Researcher: The target is a bacterial cytochrome c: MRGGDSPISYAGRADPSDAELVALGSTIYSQSCASCHGSNLEGQPNWRVRKADGTLPAPPHDVTGHTWHHSDDQLFKMTKWGTEVLVGGDYKSEMRGFSDELDDGEIWAVLAYIKSRWPADIQAAQARR
The starting design is a 90-residue minibinder: MSEIERVGEDLLGFVEDMIERGEIKDPKDREEALRAARILLREARGGSVDRKEAIKLFEEIMKIMKKANKELMLIAKEYLDDYLKALDRQ

Predicted starting complex, target first:
């Protein structure tokens, strides 16, 4: 069974109210995510405009992007396996999977951190996903 | 309200939000995505959802979202999965 159905979904959930998990996630985000997605979750300029090599710039993880529209399970899969694997076909993305660099708990931690940066109403909306 | 109604309402809200934010450029695509989402919600409310029709309507929405941004297609797919799960629980 690959990571999408793992028992970790109930044991390692991305809980933005878990202060220790969020603190770990903040460190991981700074180290692994911020160079592309921005230290303030703002993404890259013109993130909706495809670059010459066919890829999109890194999108925001704040409310102006689409991160909060995804379920936790989908965010976990996208982080672990990368977007190209999930979209398939000839889709090109610079967002590689982190399965070789982050364990599952660390992936949940970074997601918890990202969610902790959202307003409460956005956290609630995403929690329904 | 029922789970399937909630999913239908959230899907329509998502489509409306994408239109409001300018994510869907073609006016015809905007009209078609709204039409499909409204039918899905109406059928959810009426307890009259046909599984094959629902899949076709979601495929229309997913095709439109894919043209705009493949990530939006993934989000629409997540709504399809939720809608079908809700249908199966009735």
């Amino acid at each position: 069974m690959r990571g999408g159905d793992s028992p970790i979904s109930y044991a390692g959930r991305a809980d933005p109210s878990d202060a220790e998990l969020v603190a770990l996630g903040s460190t991981i985000y700074s180290q692994s995510c911020a160079s592309c997605h921005g230290s303030n979750l703002e993404g890259q300029p013109n993130w909706r405009v495809r670059k010459a090599d066919g890829t999109l710039p890194a999108p925001p993880h704040d409310v102006t992007g689409h991160t909060w529209h995804h379920s936790d399970d989908q965010l976990f899969k996208m982080t672990k396996w990368g977007t190209e694997v999930l979209v398939g076909g000839d889709y090109k993305s610079e967002m590689r999977g982190f399965s070789d660099e982050l364990d599952d708990g660390e992936i949940w931690a970074v997601l918890a951190y990202i969610k902790s940066r959202w307003p409460a109403d956005i956290q609630a909306a995403q929690a329904r996903r | 309200m029922s789970e399937i109604e909630r999913v239908g309402e959230d899907l329509l809200g998502f489509v409306e939000d994408m239109i409001e934010r300018g994510e869907i450029k073609d006016p015809k695509d905007r009209e078609e995505a709204l039409r499909a989402a409204r039918i899905l919600l109406r059928e959810a409310r009426g307890g009259s959802v046909d599984r094959k029709e629902a899949i076709k309507l979601f495929e229309e929405i997913m095709k439109i979202m894919k043209k705009a941004n493949k990530e939006l297609m993934l989000i629409a797919k997540e709504y399809l999965d939720d809608y079908l799960k809700a249908l199966d629980r009735q």
How does it sit?

Modeller: Binder helix 4 lies across target H69, H70, M78 and V87, with acidic side chains reaching R129. Helix 1 and the following loop meet target R48, H66 and H69. All structures and binding effects here are computed, not measured.

Researcher: The first candidate is R21→E/L72→V. Binder R21 hydrogen-bonds to target T64's backbone near the like-charged R48, and L72 rests on target H66. How does it rank against the start?

Modeller: Below it, by prediction, with no reliable placement. Valine may fall short of H66, but the edits can't be separated.

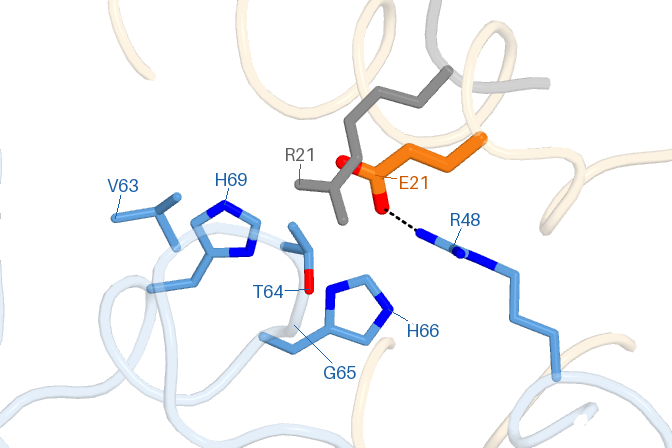
R21→E near target R48, T64 and H66, with the old side chain gray, the new orange and target residues blue. The close-ups each come from a single predicted structure, whose polar contacts are dashed; the discussion ignores those that don't recur across predictions.

Researcher: Binder E23 salt-bridges target R48, hydrogen-bonds to H66 and leans on both. Would E23→D hurt binding?

Modeller: No, likely no real effect. Aspartate loses the packing but keeps both polar links, which may be what matters. E23 stays.

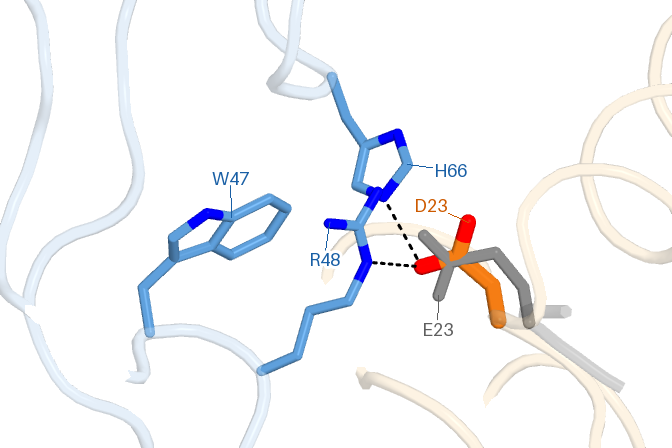
E23→D beside target W47, R48 and H66.

Researcher: Binder E78 hydrogen-bonds to target H70 and S71 and, like D82, pairs with R129. Would E78→A/D82→N help or hurt?

Modeller: Hurt badly, the predictions say, and the pose becomes uncertain. Removing both charges probably leaves R129 without a partner.

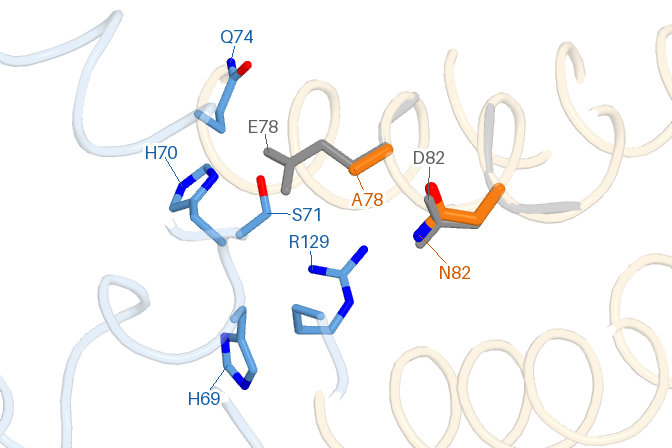
E78→A/D82→N, overlaid on the earlier pose, near target H70, S71 and R129.

Researcher: Does D10→H/K70→E/D82→L weaken or strengthen binding? Binder D10 has no steady contact, K70 touches target V87, Y91 and D90, and D82 pairs with R129.

Modeller: It's predicted to weaken it, leaving no dependable pose. Losing the salt bridges to D90 and R129 could explain that.

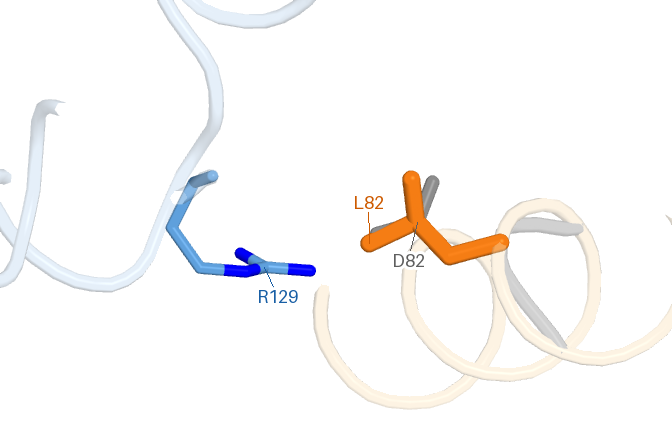
D82→L, overlaid on the earlier pose, near target R129.

Researcher: Any binding penalty from D10→R alone, at that same noncontacting position?

Modeller: Yes, a predicted penalty, and an unsettled placement. Target R128 is nearby and may repel another arginine.

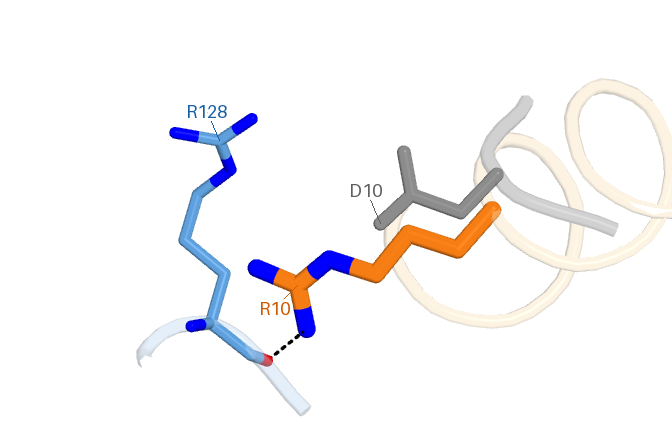
D10→R near target R128.

Researcher: Binder E23 holds target R48 and H66, and L74 touches target V87. Where does E23→V/L74→A rank?

Modeller: Far below the running best in the predictions, with no trustworthy pose. Valine cannot salt-bridge and alanine offers little hydrophobic surface, so either could be responsible.

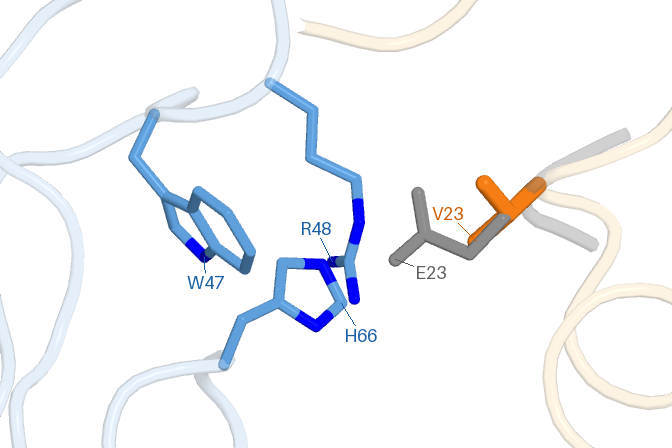
E23→V, overlaid on the earlier pose, near target W47, R48 and H66.

Researcher: Binder E78 links target H70, S71 and R129, and Y79 lies against R129. Would E78→Q/Y79→M hurt?

Modeller: Yes, it's predicted to hurt, and the docking is unclear. Glutamine keeps the shape without the charge, which may matter, though the aromatic ring goes too.

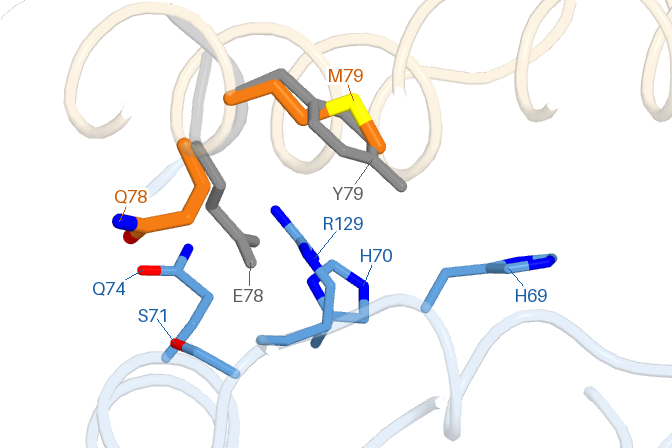
E78→Q/Y79→M, overlaid on the earlier pose, near target H70, S71 and R129.

Researcher: Would E23→Q/I75→V/Y79→F help or hurt? Binder E23 pairs with target R48, I75 touches H69 and H70, and Y79 touches R129.

Modeller: Hurt, computationally, with no firm placement. These conservative edits remove a charge, a methyl and a hydroxyl, and any could contribute.

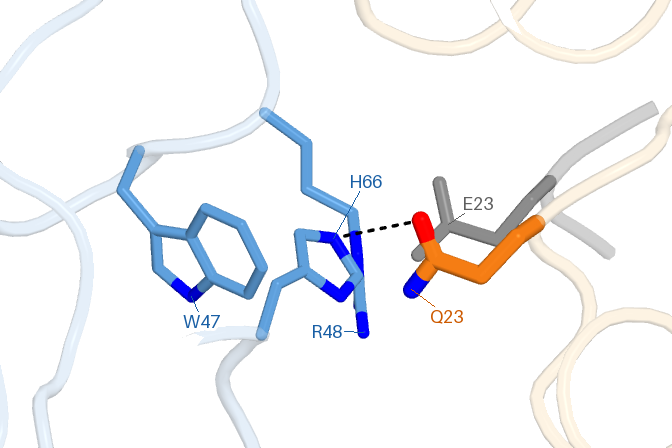
E23→Q beside target W47, R48 and H66.

Researcher: Neither binder E20 nor A33 steadily touches the target. Does E20→K/A33→L weaken or strengthen binding?

Modeller: It strengthens predicted binding and becomes the running best. Neither new residue makes steady contact, so the interface doesn't explain the gain.

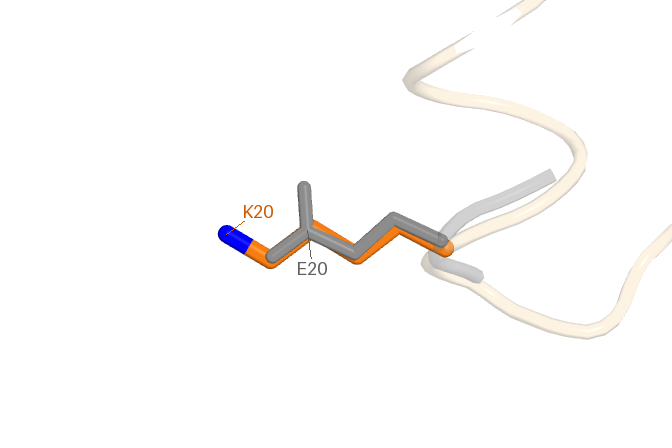
E20→K, with no target residue close enough to draw.

Researcher: Binder D17 also lacks a steady contact. Any penalty from D17→R?

Modeller: Yes, a large predicted one, with the pose in doubt. A long, positive side chain may fit poorly beside target W68 and H69.

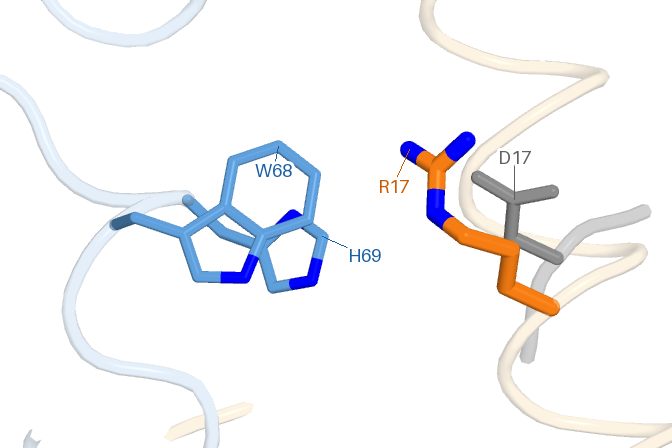
D17→R near target W68 and H69.

Researcher: Binder R21 bonds to the target backbone at T64 and G65, and E78 to H70, S71 and R129. How does R21→L/E78→T rank?

Modeller: Below the running best, as modelled, without a credible pose. Every candidate lacking E78 has fallen back, suggesting it matters, though none changes it alone.

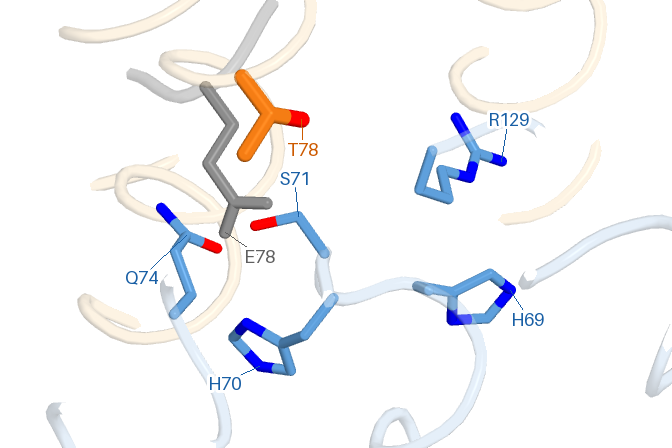
E78→T near target H70, S71 and R129.

Researcher: Binder K70 lies against target V87 and Y91. Would K70→G hurt?

Modeller: No, it should help greatly, and it becomes the running best. G70's backbone hydrogen-bonds to target Y91, while binder D17 gains a bond to target H69. Dropping the side chain probably lets helix 4 settle closer.

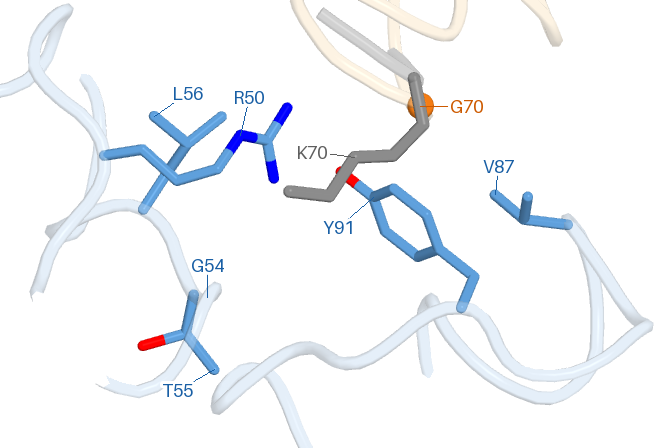
K70→G near target R50, V87 and Y91.

Researcher: Would G70→L/E71→L/L74→V help or hurt? Binder G70 bonds to target Y91, E71 touches H66 and M78, and L74 nestles among Q74, M78, L86 and V87.

Modeller: Hurt, by a wide predicted margin. L70 meets target V87 and Y91 but loses the backbone bond, L71 touches T83, and V74 loses M78 and V87. Bulk at 70 and shorter reach at 74 plausibly spoil the fit.

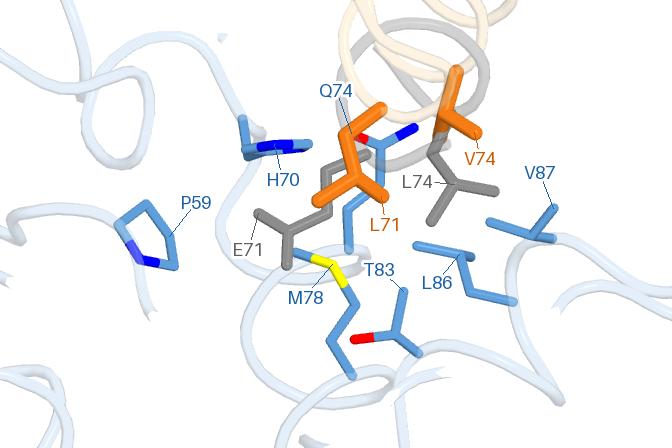
L74→V and E71→L near target M78, T83, L86 and V87.

Researcher: Binder A68 only grazes target R50 and L56. Does A68→G weaken or strengthen binding?

Modeller: Weakens, in the prediction. G68's backbone bonds to target R50, but binder D17 and R21 lose their bonds to target H69 and R48. Glycine may loosen helix 3.

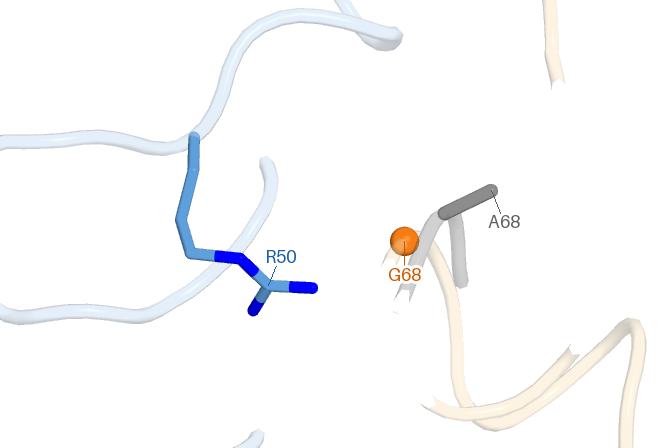
A68→G near target R50.

Researcher: Any penalty from R21→E/K77→Q/D82→E? Binder R21 hydrogen-bonds to target R48 and V63, K77 has no steady contact, and D82 pairs with R129.

Modeller: None; it's a predicted bonus, and the new running best. E21 salt-bridges target R48, E82 keeps R129, and Q77 stays clear. The added charge pair may help, but it isn't isolated, and R21→E lost earlier alongside L72→V.

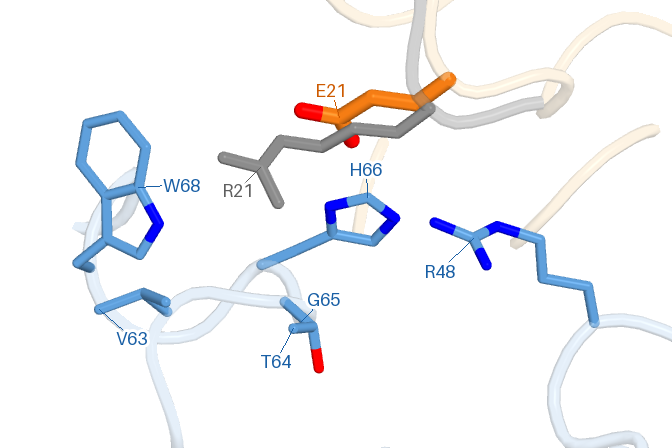
R21→E near target R48, V63 and H66.

Researcher: Binder R6 now has no steady contact, E71 rests on target M78, and L74 on M78, L86 and V87. How does R6→K/E71→A/L74→V rank?

Modeller: Far below the running best, by computation. K6 stays clear, A71 just brushes the target, V74 loses target M78, and the E21 salt bridge disappears. Smaller side chains probably leave M78 poorly covered.

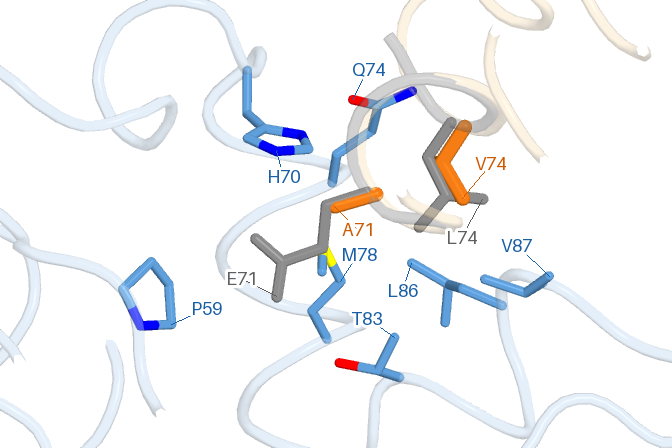
L74→V and E71→A near target M78, L86 and V87.

Researcher: Binder G70's backbone bonds to target Y91. Would G70→D hurt?

Modeller: Yes, it's predicted to hurt severely. D70 salt-bridges target R50 and touches V87 and Y91, but the backbone bond goes, as do binder K66's contacts with those two and E21's salt bridge. A side chain here seems to displace the binder.

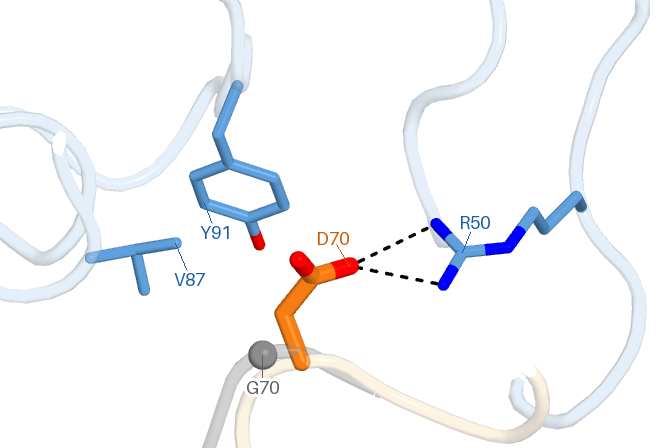
G70→D near target R50, V87 and Y91.

Researcher: Which design is best overall?

Modeller: The one carrying E20→K/R21→E/A33→L/K70→G/K77→Q/D82→E, predicted to bind far better than the start, with a confidently modelled interface: MSEIERVGEDLLGFVEDMIKEGEIKDPKDREELLRAARILLREARGGSVDRKEAIKLFEEIMKIMKKANGELMLIAQEYLDEYLKALDRQ

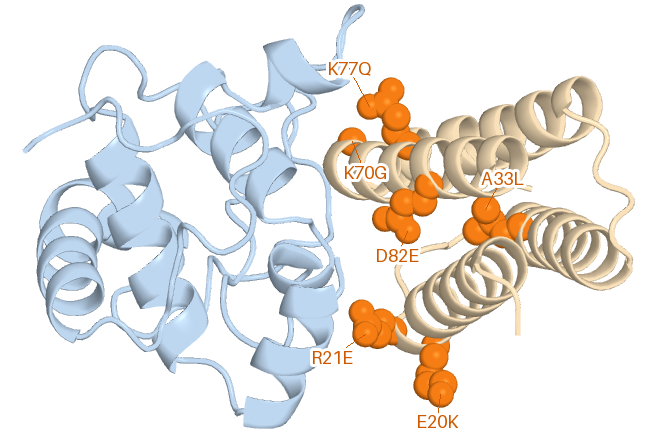
The final complex, with the target pale blue, the binder pale orange and changed side chains as orange spheres.

Researcher: What does this target want from a binder?

Modeller: The predictions favor acids facing its arginines: binder E21 and E23 at R48, E78 and E82 at R129, and D10 at R128. Aspartate also serves at 23. Between those anchors they favor substantial hydrophobic side chains: binder F14 and I75 on target H69, M18 and L72 on H66, and L74 against M78, L86 and V87, with Y79 against R129. Much of that evidence comes from combined edits or the modelled contacts alone.

The clearest single preference is glycine at binder 70, its backbone meeting target Y91. The predictions argue against a side chain there, arginine at 10 or 17, and glycine at 68, and less directly against neutralizing 23 or 78 or shrinking 71 and 74.